# Editing a minibinder against an Oceanithermus thioesterase superfamily protein

The surface covered by the binder spans several β-strands of the target, part of a neighbouring helix and the surrounding loops, and it mixes nonpolar patches with charged side chains. The target is a thioesterase superfamily protein from Oceanithermus, possibly a single domain of it, and the binder is a 73-residue miniprotein.

Target sequence: MSPVDPLAEFPIVVEVDVRYRDLDTFNHVNNAVYLTYFEQARVAYFAELGWTSRDDSVVVARAEVNYRRAIVLGQKVRVGCRVARFGNKSYTMEYLVLADGEPAADGVTVQAYVAGGRGAPLPDELKQRILAVEARVGRKPA

Starting binder: MPDPDDPNQGRLVAEGVGVQTPKGSKPFVVEEYYADLDDPRPELTDEEEDALVDKILEKHADEIERALEELNS

Predicted starting complex, target first:
């Protein structure tokens, strides 16, 4: 039996630093900071796509963060990031945040593909690059 | 159920969250609200999601353009 690793099915995992300035007056990581943890993982994911076109972009149109357990200074925080599904003009990413190995937060972002200043269908090449990243951990987005 | 000893519990929902290009990422948050973890989430068809995406892109076009200009400068 393999060890239970909640991030085993996430092709991209980053470690993020908890900074003193991230804390609220209760010495917990401020809720607003969790989106920056998602961003760090998403940037790492996007880098793995090797996408170099200059005429398009991805807009993070929507995010949801579920706060499960407070994070405190000194904890080791890892964030897993993966693509869960494709839409026509968008794809949904999922995130799992572990603090000292315990689930602390999870969530999603919806990325919209933009070309020519407007939303456009996902290019086949972008979808294929995402599929290749997900295949590293045996996944296929819906 | 939320942990009553942990004041962080809940769900953030945000619109207009940032842009990503090969040159980098520029975060922003245009709108947000908080909900309970147990609140139901709407499930959208592909057509409904496309419409929501188009609406968000149109609604936040100025913020998106500004962020892209900053990344490309």

All structures and outcomes described here come from computational prediction of the interface, and none is measured. Each variant is built on the running best, initially the starting binder, and compared with it. Edits always refer to the binder and come in pairs, so their individual effects can only be inferred.

## 1. Leu37Tyr and Arg41Lys

As a result of Leu37Tyr and Arg41Lys, predicted affinity falls. The binder's Leu37, in a loop, lies against target Asn66 and Arg68, whereas tyrosine finds no lasting partner. Lysine at loop position 41 preserves the salt bridge to target Glu64, which makes the lost packing the likelier cause. Neither edit is kept.

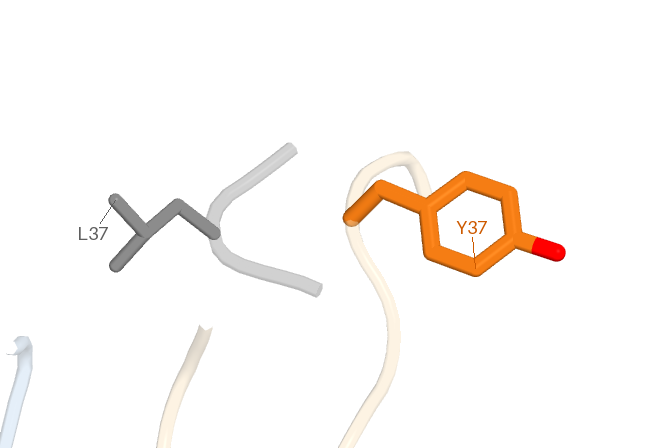
Leu37Tyr, with the old binder laid onto the new pose, the old side chain gray and the new one orange; target residues, blue in close-ups, are too distant to be drawn here. The close-ups each come from a single predicted structure, whose polar contacts are dashed; the description keeps to bonds found in a majority of the models.

## 2. Leu37Lys and Leu68Ile

The Leu37Lys and Leu68Ile changes seem to hurt predicted binding. Lysine also gives up the contacts with target Asn66 and Arg68, perhaps repelled by the arginine, and the binder's Gly10 and Arg11 lose their hydrogen bonds to target Tyr67 and Asn66. Helix position 68 only grazes target Ser57 with either side chain. The pair is discarded.

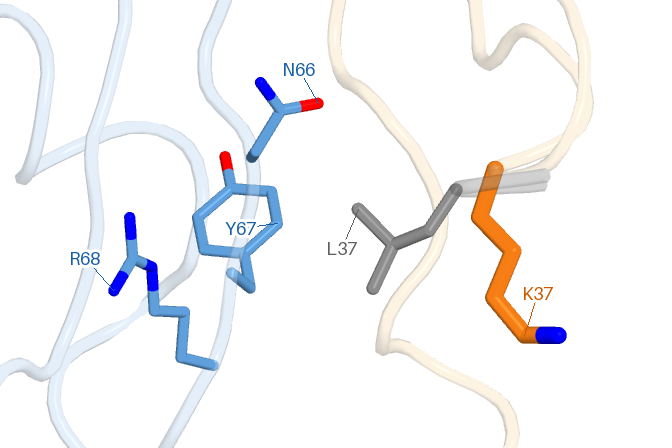
Leu37Lys, shown with target Asn66, Tyr67 and Arg68.

## 3. Leu12Ile and Val17Glu

Carrying Leu12Ile and Val17Glu, the binder is predicted to bind about as well as the running best. In the first strand, isoleucine retains the backbone bond to target Val65 and the contact with Tyr67, but trades packing on Leu35 and Val65 for Asn31. In the second strand, glutamate still pairs with target Val60 and adds a salt bridge to Arg42. Gains and losses may cancel, and the running best stands.

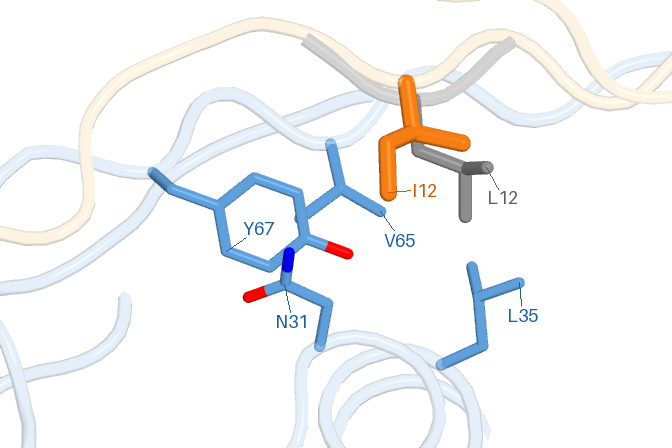
Leu12Ile, shown with target Asn31, Leu35, Val65 and Tyr67.

## 4. Arg11Leu and Leu57Ala

If edited by Arg11Leu and Leu57Ala, the binder is expected to bind less strongly. Leucine at strand position 11 rests on target Glu64 but cannot reproduce arginine's hydrogen bond to Asn66. The binder's helical Leu57 covers a nonpolar patch of target Val59, Ala112 and Val114, of which the smaller alanine retains only Val114, while also touching Arg118. Either loss could matter, and both edits are dropped.

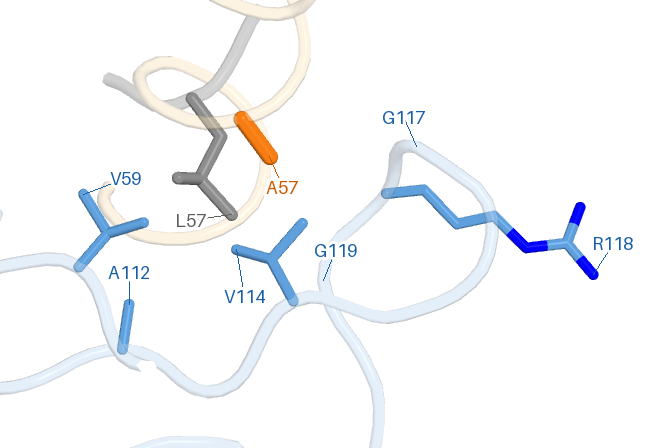
Leu57Ala, shown with target Val59, Ala112, Val114 and Gly117 to Gly119.

## 5. Arg11Lys and Leu57Tyr

The modelled interface with Arg11Lys and Leu57Tyr is likely worse than that of the running best. Lysine conserves the charge, but forms a salt bridge with target Glu64 in place of the bond to Asn66. Tyrosine leaves target Val59 and Ala112, lying against Val114, Gly117 and Arg118 and hydrogen-bonding to the Gly117 backbone. The new polar contacts apparently fail to compensate, and the variant is set aside.

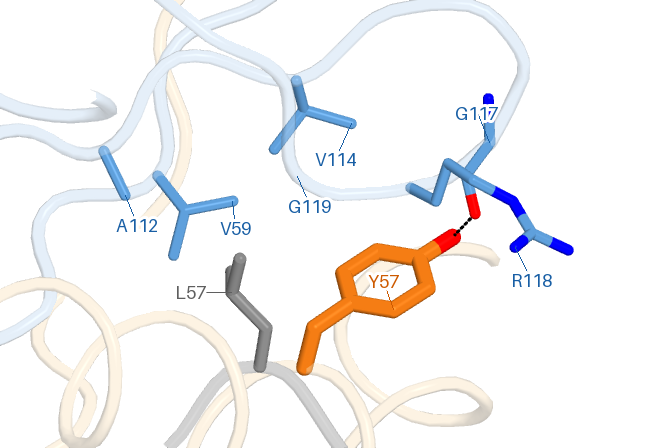
Leu57Tyr, shown with target Val59, Ala112, Val114 and Gly117 to Gly119.

## 6. Leu12Glu and Ala14Pro

With Leu12Glu and Ala14Pro, a large loss of affinity is predicted. Glutamate puts a charge where leucine met target Leu35, Val65 and Tyr67, and proline lacks the amide hydrogen that a strand residue donates in pairing. The backbone bonds from binder positions 10, 12 and 14 to target Tyr67, Val65 and Ala63 all disappear, and the pose shifts. Either edit could plausibly undo this pairing, and neither is retained.

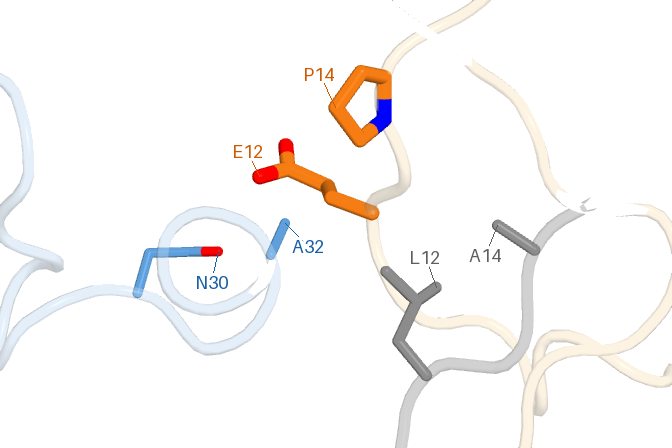
Leu12Glu and Ala14Pro, with the old binder laid onto the new pose, shown with target Asn30 and Ala32.

## 7. Val13Ile and Asp54Ser

The Val13Ile and Asp54Ser changes seem to do little to predicted binding. Valine in the binder's first strand packs against target Glu64, while isoleucine only brushes Arg62, Ala63 and Glu64. In the helix, serine replaces the salt bridge to target Lys89 with a hydrogen bond, suggesting that a neutral partner can serve there. The running best is unchanged.

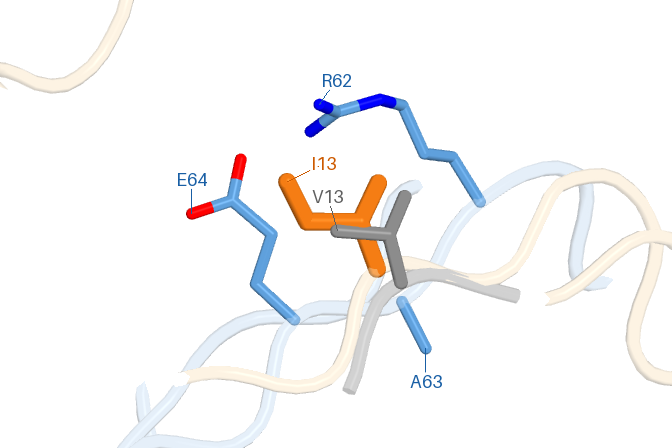
Val13Ile, shown with target Arg62, Ala63 and Glu64.

## 8. Val17Gln and Gln20Leu

Carrying Val17Gln and Gln20Leu, the binder is impaired in predicted binding. Both strand positions keep their backbone bonds, to target Val60 and Val58 respectively. Glutamine at 17 exchanges contacts with target Arg62 and Ala63 for Leu35, much as glutamate did, but without the salt bridge to Arg42 that may have offset the change. Leucine at 20 keeps target Phe46 and adds packing on Arg42. The pair is not adopted.

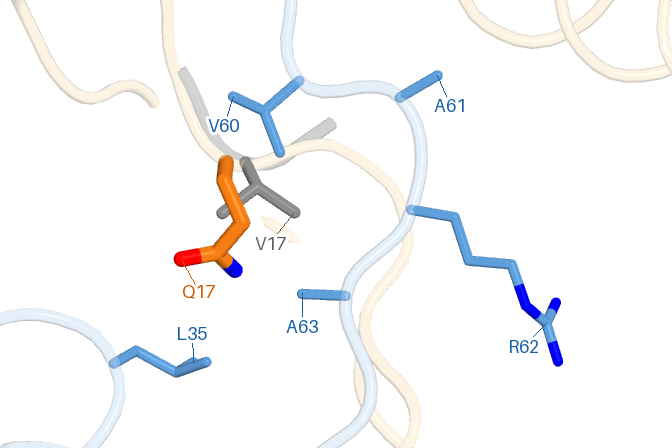
Val17Gln, shown with target Leu35 and Val60 to Ala63.

## 9. Leu37Trp and Asp54Asn

Edited by Leu37Trp and Asp54Asn, the binder should bind about as strongly as before, according to the prediction. Unlike tyrosine and lysine, tryptophan stays against target Asn66 and Arg68, and it also reaches Tyr67. Holding this contact may therefore matter more than side-chain size. Asparagine, like serine, hydrogen-bonds to target Lys89 in place of the salt bridge. Neither edit is carried forward.

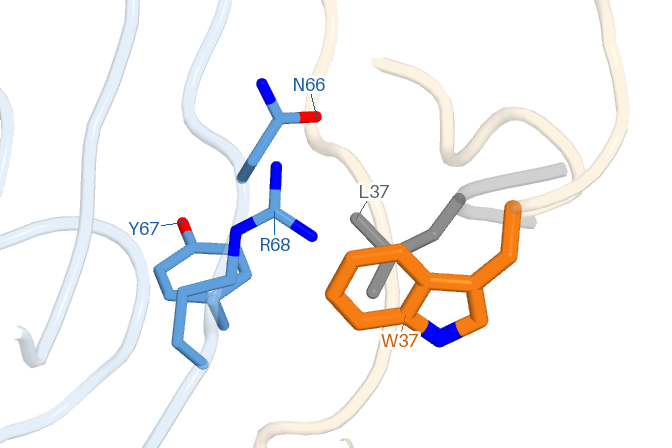
Leu37Trp, shown with target Asn66, Tyr67 and Arg68.

## 10. Val13Asn and Asp54Ser

The computed interface with Val13Asn and Asp54Ser is likely on a par with that of the running best. Asparagine makes only glancing contact with target Ala63 and Glu64, and this time serine scarcely reaches Lys89. Neither valine's packing nor aspartate's salt bridge thus appears essential. The running best remains in place.

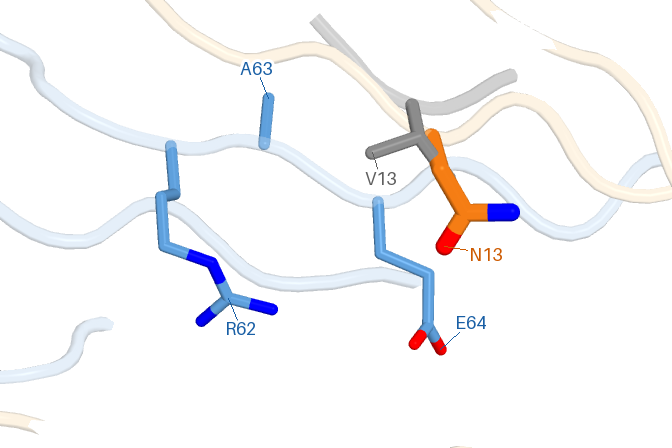
Val13Asn, shown with target Arg62, Ala63 and Glu64.

## 11. Val19Thr and Arg41Glu

As a result of Val19Thr and Arg41Glu, computed affinity declines. Threonine resembles valine in shape and, like it, only skims target Val58 and Val59 from the second strand. The charge reversal at 41 is the more probable cause, since it removes the salt bridge to target Glu64 and leaves no stable contact. Both edits are abandoned.

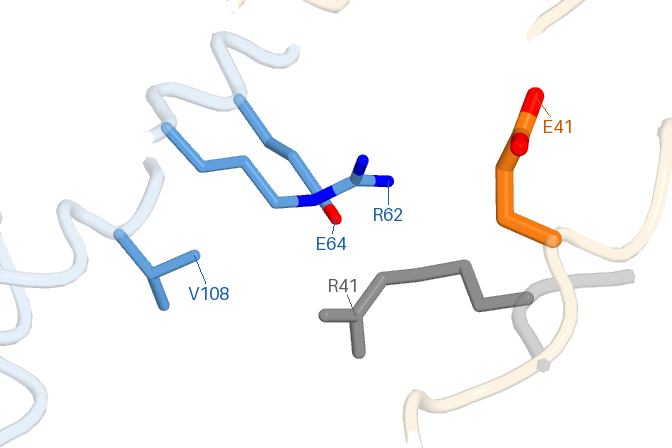
Arg41Glu, shown with target Arg62, Glu64 and Val108.

## 12. Gln9Phe and Pro22Tyr

The Gln9Phe and Pro22Tyr changes seem to leave predicted binding about where it was. Loop position 9 hardly meets the target with either residue. The binder's Pro22 sits against target Phe46, Trp51 and Thr52, whereas tyrosine leaves the two aromatic rings, keeps Thr52, and both packs against and hydrogen-bonds to Arg54. The exchange looks roughly even and is not kept.

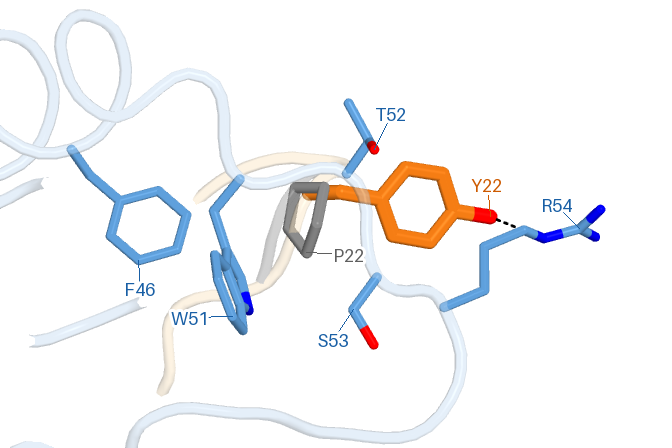
Pro22Tyr, shown with target Phe46 and Trp51 to Arg54.

## 13. Gln20Leu and Leu57Tyr

Carrying Gln20Leu and Leu57Tyr, the binder is essentially unchanged in modelled binding. Leucine again lies against target Arg42 and Phe46, and tyrosine again leaves Val59 and Ala112, touching Val114 and Gly117. Each edit appeared earlier in a variant predicted to be weaker, so suspicion shifts toward their former partners, Val17Gln and Arg11Lys, although effects need not be additive. The running best stands.

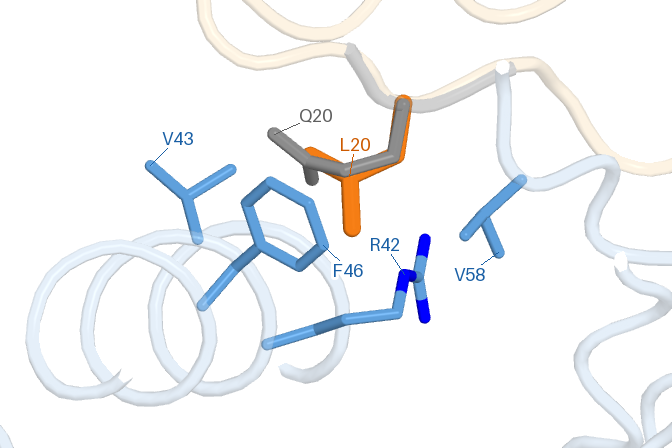
Gln20Leu, shown with target Arg42, Val43, Phe46 and Val58.

## 14. Arg11Tyr and Lys23Arg

With Arg11Tyr and Lys23Arg, the binder is expected to hold the target less strongly. Tyrosine packs against target Asn66 without forming arginine's hydrogen bond. At loop position 23, lysine has no consistent contact and arginine only brushes target Ser53 and Arg54. The result fits a preference for arginine at binder position 11, and the pair is discarded.

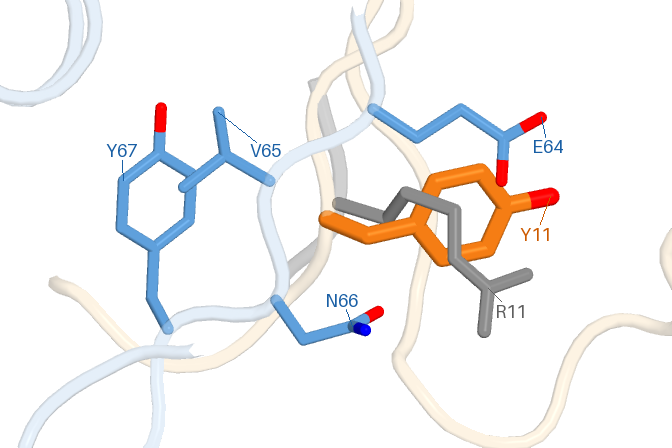
Arg11Tyr, shown with target Glu64 to Tyr67.

## 15. Lys23Arg and Glu49Lys

The modelled interface with Lys23Arg and Glu49Lys is likely better than that of the running best. Lysine at helix position 49 gives up a salt bridge to target Arg85 and a hydrogen bond to Ser90, and bonds to Thr92 instead. Both new side chains approach like charges, binder Arg23 near target Arg54 and binder Lys49 near target Arg85, so the local contacts do not readily explain the gain.

Elsewhere, binder Glu15, Gln20 and Phe28 gain contacts with target Arg62, Arg42 and Val59, but these also appear in variants that fare no better. Both edits are carried forward into the new running best.

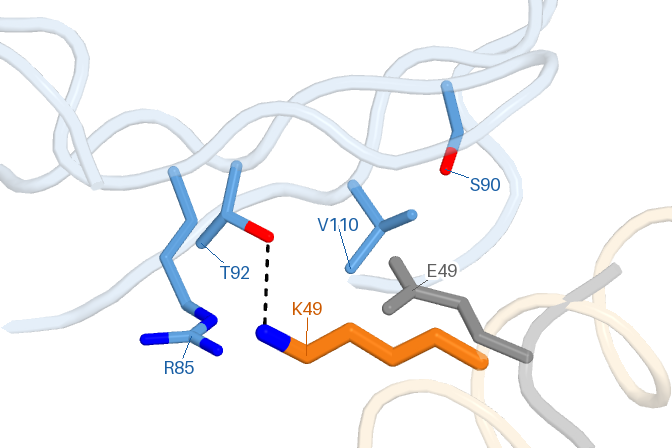
Glu49Lys, shown with target Arg85, Ser90, Thr92 and Val110.

## 16. Asp6Asn and Asn8Glu

As a result of Asp6Asn and Asn8Glu, predicted affinity is reduced. In the binder's N-terminal loop, Asp6 lies against target Arg69 and hydrogen-bonds to the Ala70 backbone, and asparagine sustains neither contact. Glutamate at 8 replaces a lightly engaged residue with a negative charge near target Asp24. Lost attraction and added repulsion may both contribute, and neither edit is kept.

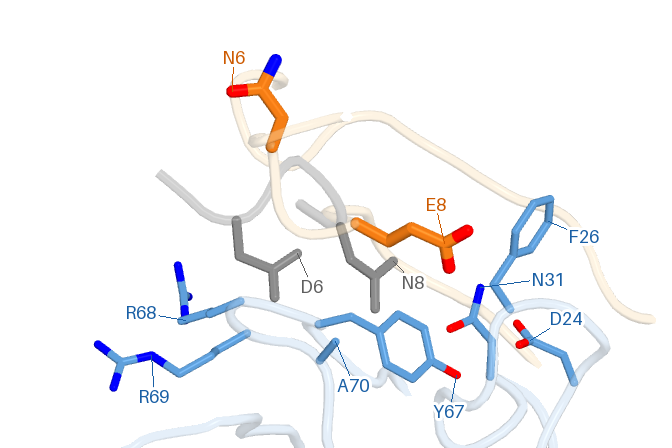
Asn8Glu and Asp6Asn, shown with target Asp24, Phe26, Asn31 and Tyr67 to Ala70.

## 17. Arg11Trp and Thr21Leu

The Arg11Trp and Thr21Leu changes seem to hurt predicted binding severely. Tryptophan loses the hydrogen bond to target Asn66 and makes only marginal contact with that strand. Leucine at strand position 21 gains packing on target Ser57, but its binder neighbours Gln20 and Pro22 lose theirs on target Phe46 and Thr52. Disturbance of both strands may account for the size of the drop. The variant is set aside.

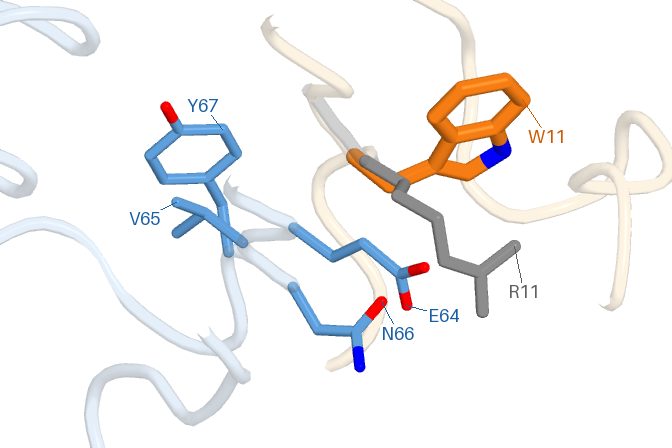
Arg11Trp, shown with target Glu64 to Tyr67.

## 18. Val13Ile and Asp50Glu

Carrying Val13Ile and Asp50Glu, the binder is improved in predicted binding. In the running best, the helical Asp50 barely reaches target Asn88 and Ser90. Glutamate, one methylene longer, packs against target Gly87, Asn88 and Lys89, and hydrogen-bonds to the backbone of Asn88, Lys89 and Ser90 and to the Ser90 side chain. A carboxylate is well suited to the backbone amides of such a loop. Isoleucine at 13 again makes only light contact, so glutamate is the likelier source of the gain, though it is not tested alone. Both edits are kept.

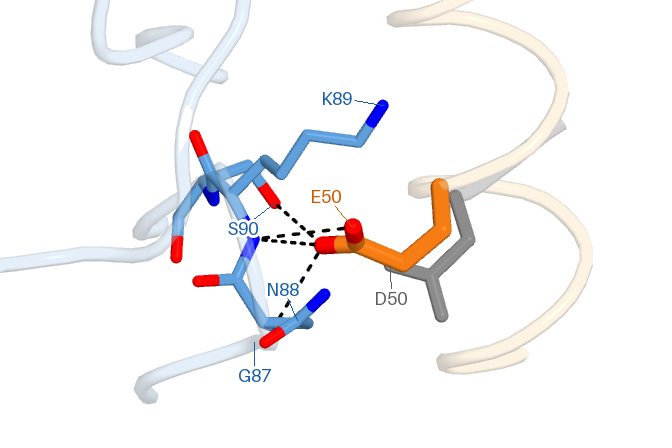
Asp50Glu, shown with target Gly87, Asn88, Lys89 and Ser90.

## What the target wants from a binder

The best design overall is variant 18, which carries Val13Ile, Lys23Arg, Glu49Lys and Asp50Glu. It is predicted to bind better than the starting binder, and its interface is modelled with confidence.

Final binder: MPDPDDPNQGRLIAEGVGVQTPRGSKPFVVEEYYADLDDPRPELTDEEKEALVDKILEKHADEIERALEELNS

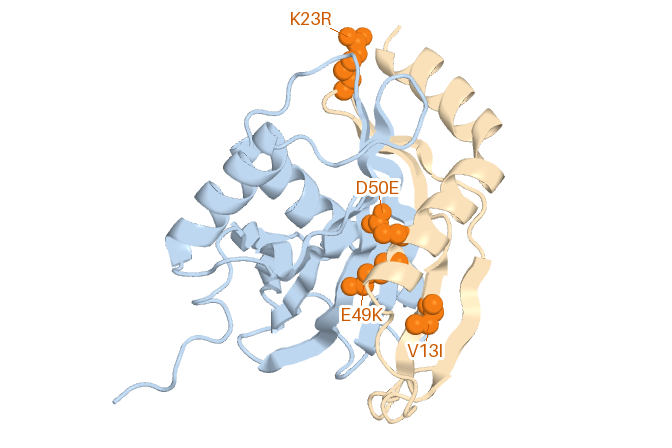
The final complex, with the target pale blue, the binder pale orange and the side chains that differ from the start as orange spheres.

The predictions favor intact strand pairing, with binder positions 10, 12, 14, 16, 17, 18 and 20 bonded to the target backbone between Val58 and Tyr67. Along this stretch they favor an aliphatic side chain at 12 and arginine at 11, facing target Asn66; every variant replacing that arginine is predicted to be weaker. In the binder's loops, they favor leucine or tryptophan against target Asn66 at 37, retention of Asp6 and Asn8, and a positive charge at 41, although its salt bridge is absent from the final model.

On the binder's helix, the predictions favor glutamate at 50 to reach the target's Gly87 to Ser90 loop, and nonpolar residues at 53, 56, 57 and 64 over target Val59, Ala61, Ala112 and Val114. Lys49 and Arg23 are favored as a pair, for reasons that remain unclear, while positions 13 and 54 appear tolerant. The predictions weigh against shrinking Leu57, making position 41 acidic and, most strongly, combining a charge at 12 with proline at 14, or tryptophan at 11 with leucine at 21.